# A nanobody against a Dyadobacter DUF1493 family protein

The target is a DUF1493 family protein from an unclassified Dyadobacter.

Target sequence: MDLTLDSVRNFLLIKCGILPERISLQANFHKDLGMTFDEIDLLLNFVSDETSIFFSRQVKENMSDFFDLLMYIKIKEIEISYESISYSDLEISFASLEDALVKFN

Starting nanobody, numbered sequentially rather than by an antibody scheme: DVQLQASGGGSVQAGGSLRLSCVASQNILSITVNGWYRQVPGSQRERVALIIGSRTIYAGSVEGRFTISRDNAKNSIYLQMNNLKPEDSAVYYCRALGIYDYWGQGTQVTVSS

The two are predicted to dock like this:
């Protein structure tokens, strides 16, 4: 269950024609990258296949940028590991997410 | 199951303030990521502010003007919105994301110039 930044960048370049330098955590899928819902759906299916995370239609429709995606993945990684999500586990995951955010940009 | 009830929206002039509230029907805020999103018709919801544990994160367009807070004893999430601009006009939704993804029903904010 290891999704890498390089695999996401490669997927977006090959499948959607999005240059890697346009990808940032604040880049909006629609407004900044011009992705259609079908292209967002393709990305989320790719992520689902790599992580075994389920994305419901409501989640897909409300997924706006890479920060939303990474946050959702981190929350689900904790959920898979535990029966419930604890406050301290979220803080630890978020510190790791902040490190990933720096590297992602 | 769990319901989030958003309130506090309304109409204000630019430069004004509003305080949004979101009450959860069960004690789940300490085990979820809590936040406020907003949506203008025809667009996707955009993230405005989040609380993850003791940390807060803001969209750049609202940083310094909006403050998110949480009161676990009241099962409530708040958004204090100051120096409002017409661009802040939207339906605001609260969210609690954890094992399940809960959204409030939305509350309209309208800022006139």
């Amino acid at each position: 269950m290891d999704l890498t930044l390089d695999s996401v960048r490669n997927f977006l370049l090959i499948k959607c024609g999005i240059l890697p330098e346009r990808i940032s955590l604040q880049a909006n899928f629609h407004k900044d990258l011009g992705m259609t819902f079908d292209e967002i759906d393709l990305l989320l299916n790719f992520v689902s296949d790599e992580t075994s995370i389920f994305f419901s239609r409501q989640v897909k429709e409300n997924m706006s940028d890479f920060f939303d995606l990474l946050m959702y993945i981190k929350i689900k990684e904790i959920e898979i590991s535990y029966e419930s999500i604890s406050y301290s586990d979220l803080e630890i995951s978020f510190a790791s997410l902040e490190d990933a955010l720096v590297k992602f940009n | 199951d769990v319901q989030l009830q958003a309130s506090g929206g309304g109409s204000v002039q630019a430069g004004g303030s509003l305080r949004l509230s979101c009450v959860a029907s069960q004690n789940i805020l300490s085990i979820t990521v809590n936040g406020w999103y907003r949506q203008v018709p025809g667009s996707q919801r955009e993230r405005v502010a989040l609380i993850i544990g003791s940390r807060t994160i803001y969209a750049g367009s609202v940083e310094g003007r909006f403050t998110i807070s949480r009161d676990n004893a009241k099962n409530s999430i708040y958004l204090q919105m100051n120096n409002l601009k017409p661009e802040d006009s939207a339906v605001y939704y609260c969210r609690a994301l954890g094992i399940y993804d809960y959204w409030g029903q939305g509350t309209q904010v309208t800022v006139s110039s």

All complexes here are computed models, and the binding outcomes drawn from them are predictions, not measurements.

## CDR1 and CDR3 near the target's I75

The first mutant is T32I + D101S. The binder's T32, in CDR1, has no stable contact, and its D101, in CDR3, only grazes target V59. Introducing the pair lowers predicted affinity. The mutant cannot be placed reliably on the target, and such sparse original contacts do not explain why.

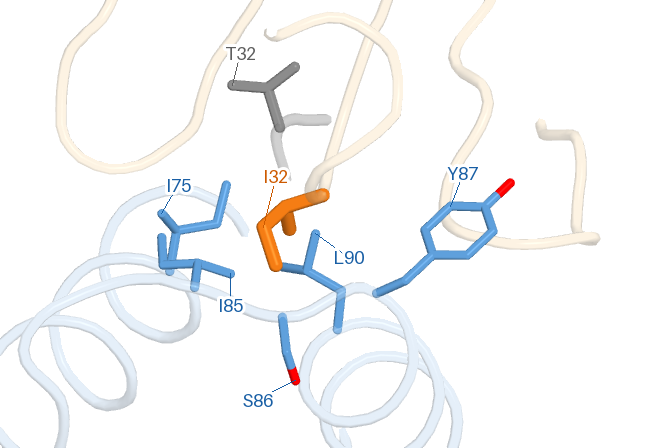
T32I, overlaid on the baseline pose near target Y87 and L90, with the old side chain gray, the new one orange and target residues blue. In every panel, a dashed line is a polar contact in that particular model; some don't hold up in repeat predictions, and the text doesn't count them.

R95K + L97Y alters CDR3, where R95 brushes target M71 and L97 rests against target M71, Y72 and I75. Under these mutations, modelled binding is worse. No dependable pose emerges; tyrosine may be too bulky for leucine's place, though the lysine could also contribute.

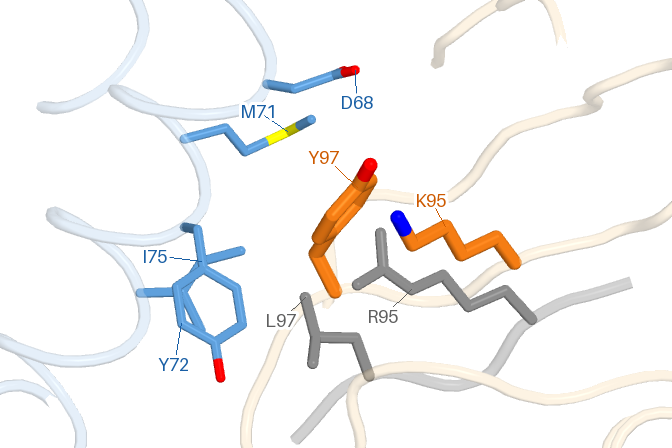
R95K + L97Y beside target D68, M71, Y72 and I75.

V33D + S54Q replaces a CDR1 valine lying against target I75 and a CDR2 serine with no steady partner. Predicted affinity slips. The pose is uncertain, but a carboxylate would plausibly be costly against that hydrophobic surface.

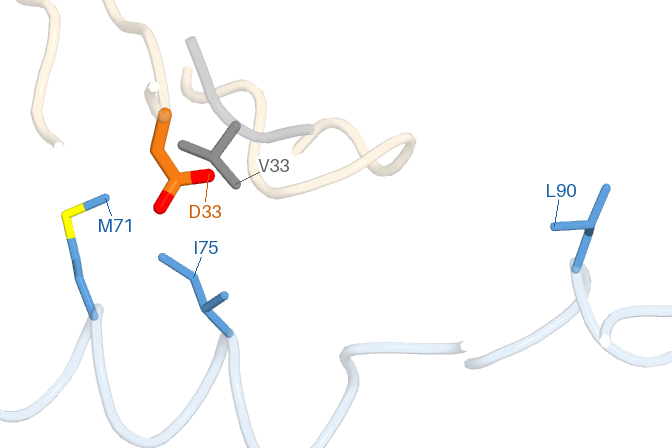
V33D with target M71, I75 and L90.

V33I + G98K revisits that valine and changes a CDR3 glycine that skims target I75 and E79. The change is predicted to hurt binding. Again the binder finds no convincing position. Either larger side chain might crowd the target helix.

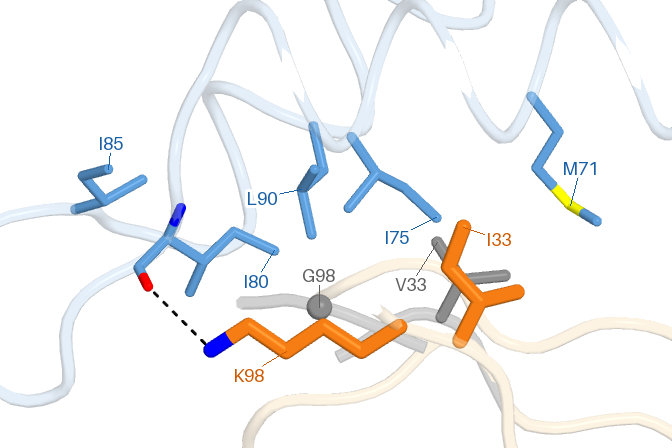
V33I + G98K near target M71, I75 and L90.

## The edges by target F67 and Y87

I57V shortens a CDR2 side chain that leans on target F67. With it, the modelled complex seems just as tightly bound. Valine keeps that contact, suggesting the extra methyl adds little, and the binder's framework Q44 gains a hydrogen bond to the backbone of target E61. The baseline remains the starting design.

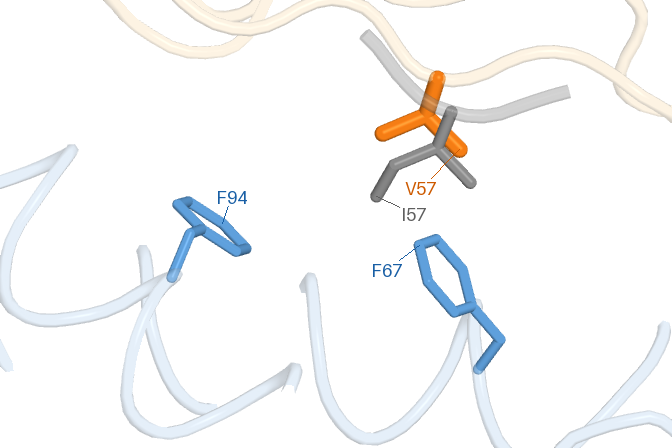
I57V beside target F67 and F94.

T32D puts a charge on the binder's unengaged position 32. The computation predicts unchanged binding. Aspartate finds no lasting partner either, which probably explains the indifference, and it is not kept.

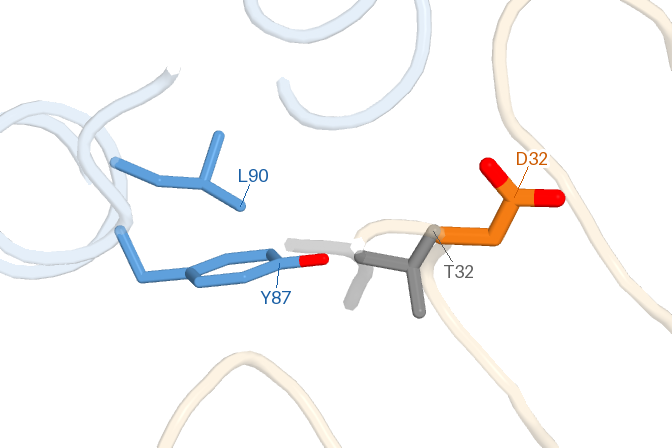
T32D near target Y87 and L90.

I31F + S54L changes a CDR1 isoleucine that just reaches target L90, along with the free CDR2 serine. Introducing both leaves predicted affinity about the same. F31 lies against target Y87 and L90, the binder's I99 also meets Y87, and L54 stays unengaged. The added contact brings no evident gain, and neither mutation is retained.

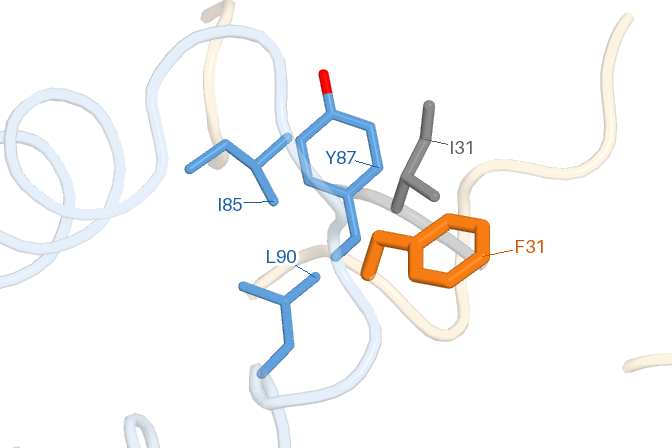
I31F with target I85, Y87 and L90.

## The I75 helix and the CDR2 turn

V33F + I99F replaces the valine on target I75 and CDR3's I99, which touches target E79 and makes a backbone hydrogen bond with target K76. Under this pair, computed binding is worse. There is no trustworthy pose. Every replacement of V33 has lost ground, hinting at a close fit, although none was made alone.

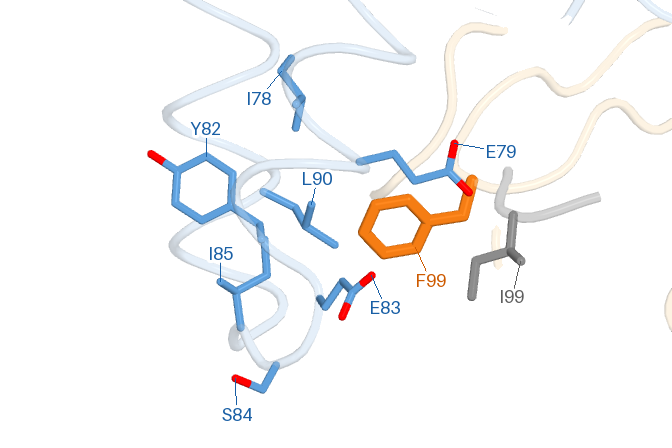
I99F among target I78, E79, Y82, I85 and L90.

G53V + L97F changes a CDR2 glycine in glancing contact with target E91, and the leucine on target M71, Y72 and I75. Predicted affinity slips here. With the placement unresolved, the ring and the loss of glycine's flexibility are both possible causes.

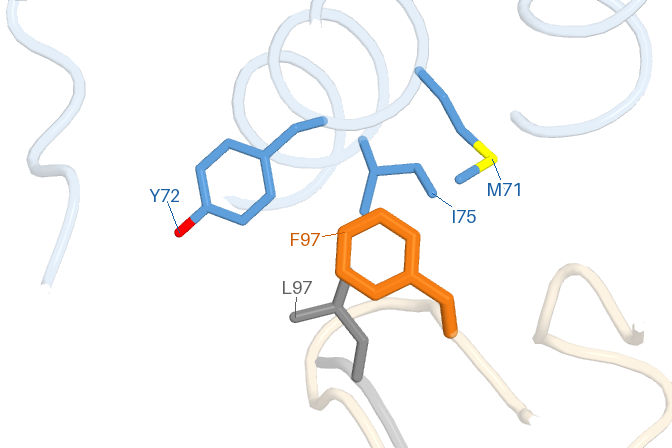
L97F beside target M71, Y72 and I75.

G53F + L97W puts larger side chains at the same binder positions, facing target E91 and the I75 helix. The change hurts modelled binding. This complex is also poorly defined. Each aromatic at binder position 97 has accompanied a loss, consistent with limited room, though always alongside another mutation.

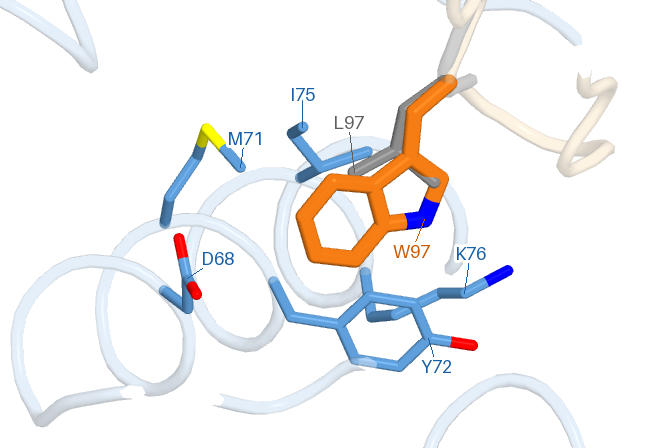
L97W, overlaid on the baseline pose, with target D68, M71, Y72, I75 and K76.

G53N + I57A combines the glycine near target E91 with the isoleucine on target F67. The complex is predicted to be more loosely bound. No reliable pose is found. Binder position 53 may need glycine's backbone freedom, or alanine may leave F67 too exposed.

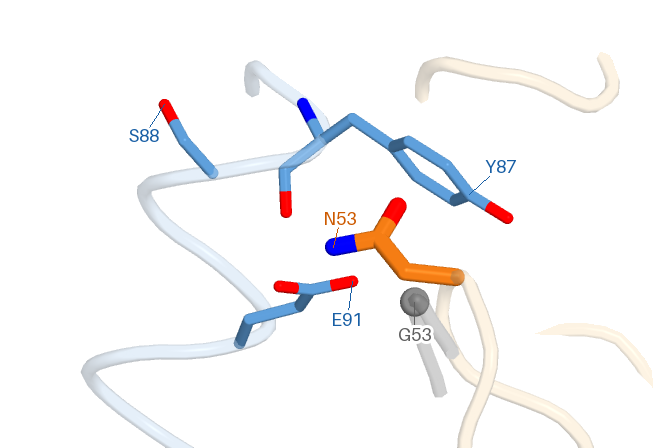
G53N, overlaid on the baseline pose, near target Y87, S88 and E91.

## Target E91 and the F67 patch

S30R lengthens a CDR1 residue that only brushes target Y87. The computation predicts stronger binding, and this becomes the baseline. R30 lies along target E91 and forms a salt bridge with it. The binder's N27 gains hydrogen bonds to target Y87 and its I31 reaches E91, while its I52 leaves target F94. Pairing with the acid probably helps seat CDR1.

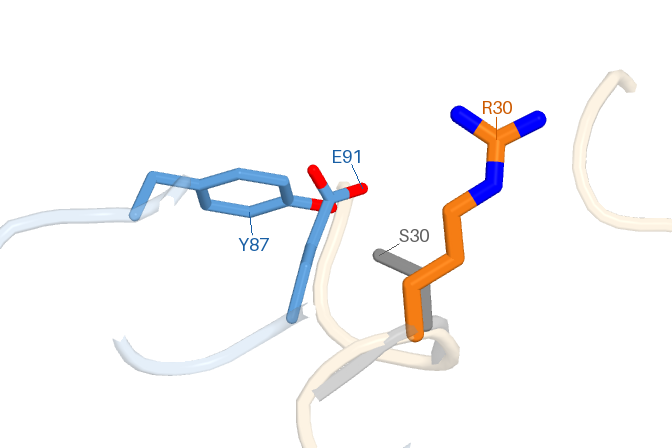
S30R with target Y87 and E91, the previous binder overlaid on the new pose.

L50S + I52L alters CDR2. In this baseline, L50 contacts target F67 and M71, and I52 contacts target F67, L97, E98 and L101. Introducing the pair raises predicted affinity greatly, and both are carried forward. S50 keeps F67 but not M71, while L52 keeps all its predecessor's partners except F67.

The binder's V33 now reaches target F67, and its framework Y37 hydrogen-bonds to target D68. Lost are the binder's Q44 bond to target E61, its L97 contact with target Y72 and its I99 bond to target K76. Less bulk around F67 may let the surfaces settle together, but neither mutation can be credited separately.

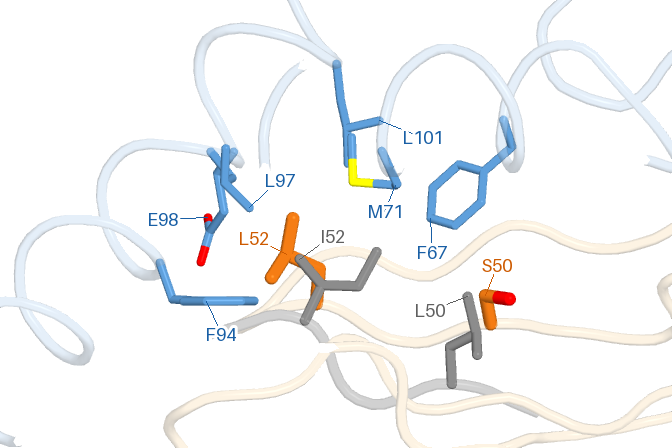
L50S + I52L against target F67, M71, F94, L97, E98 and L101.

## Around target D68 and Q26

Y58F + R95S changes a CDR2 tyrosine that skims target Q26 and the CDR3 arginine, now salt-bridged to target D68. Under these mutations, modelled binding is far worse. F58 still skims Q26, but S95 has no steady partner. The binder's E46, R47 and L97 also lose packing against target K31, D65 and I75, respectively. The missing salt bridge is the likelier cause, though it is not isolated.

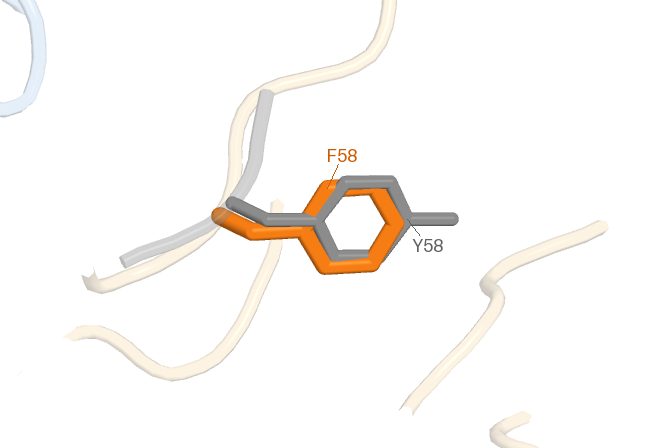
Y58F, with no target residue close enough to be drawn.

I57D + Y100D replaces the isoleucine now touching target L25, Q26 and F67, and a CDR3 tyrosine without stable contacts. Predicted affinity climbs, making this the baseline. D57 gives up L25, stays against Q26 and F67, and hydrogen-bonds to Q26; D100 remains unengaged. The binder's L52 gains target F94, while its R47 loses a salt bridge with target D68. A polar partner may suit Q26, though D100 could contribute indirectly.

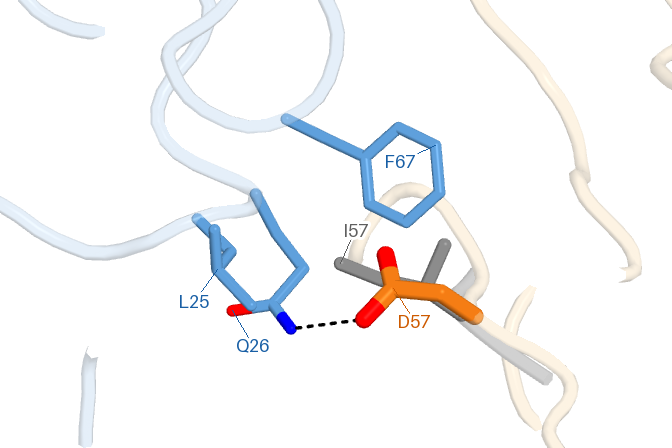
I57D beside target L25, Q26 and F67.

N27W + S50Y replaces the CDR1 asparagine that shares a backbone hydrogen bond with target Y87, and the serine against target F67. The change is predicted to hurt binding severely. W27 merely grazes Y87, while Y50 contacts target F67 and L101. The binder's R47 loses its backbone bond to target S64 and its packing on target D65, and its L52 leaves target F94. Tyrosine may wedge the surfaces apart, with the lost CDR1 bond possibly adding to the cost.

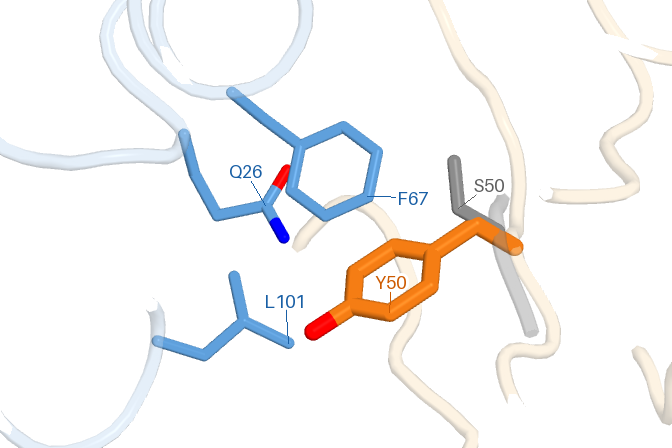
S50Y with target Q26, F67 and L101.

## The whole interface

The best design carries S30R + L50S + I52L + I57D + Y100D. It is predicted to bind far better than the start, with a confidently modelled interface.

Final sequence: DVQLQASGGGSVQAGGSLRLSCVASQNILRITVNGWYRQVPGSQRERVASILGSRTDYAGSVEGRFTISRDNAKNSIYLQMNNLKPEDSAVYYCRALGIDDYWGQGTQVTVSS

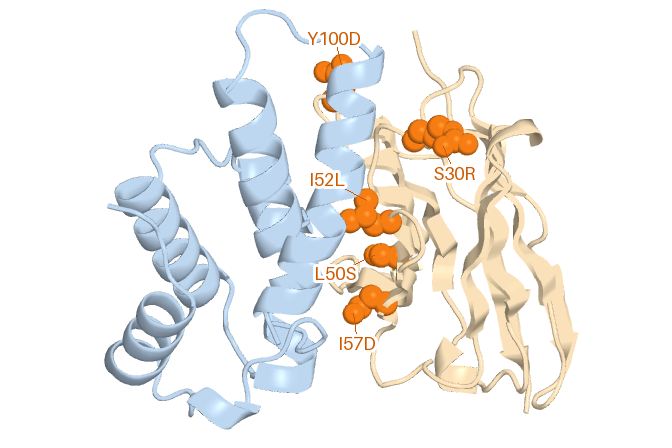
The final complex, with the target pale blue, the binder pale orange and side chains that differ from the start as orange spheres.

The predictions favor modest side chains over the target's hydrophobic patch: the binder's V33 against F67, M71 and F94, a small S50 beside F67, and leucine at 52 against target F94, L97 and E98. The binder's aliphatic I31 and I99 cover target L90, and its L97 covers target I75.

Around that patch, they favor polar complements. Arginine at binder position 30 meets target E91, although the final model shows packing without the earlier salt bridge. The binder's R95 and Y37 engage target D68, its N27 bonds to Y87, and its D57 bonds to Q26. Its R55 rests against target E98 and L101, while framework R47 and E46 pair with target D65 and K31.

The models argue against aromatics at binder positions 50 and 97, and against replacing V33, G53, N27 or R95. Those cautions all come from paired mutations, so they point to likely sensitive sites without fixing the blame on any one.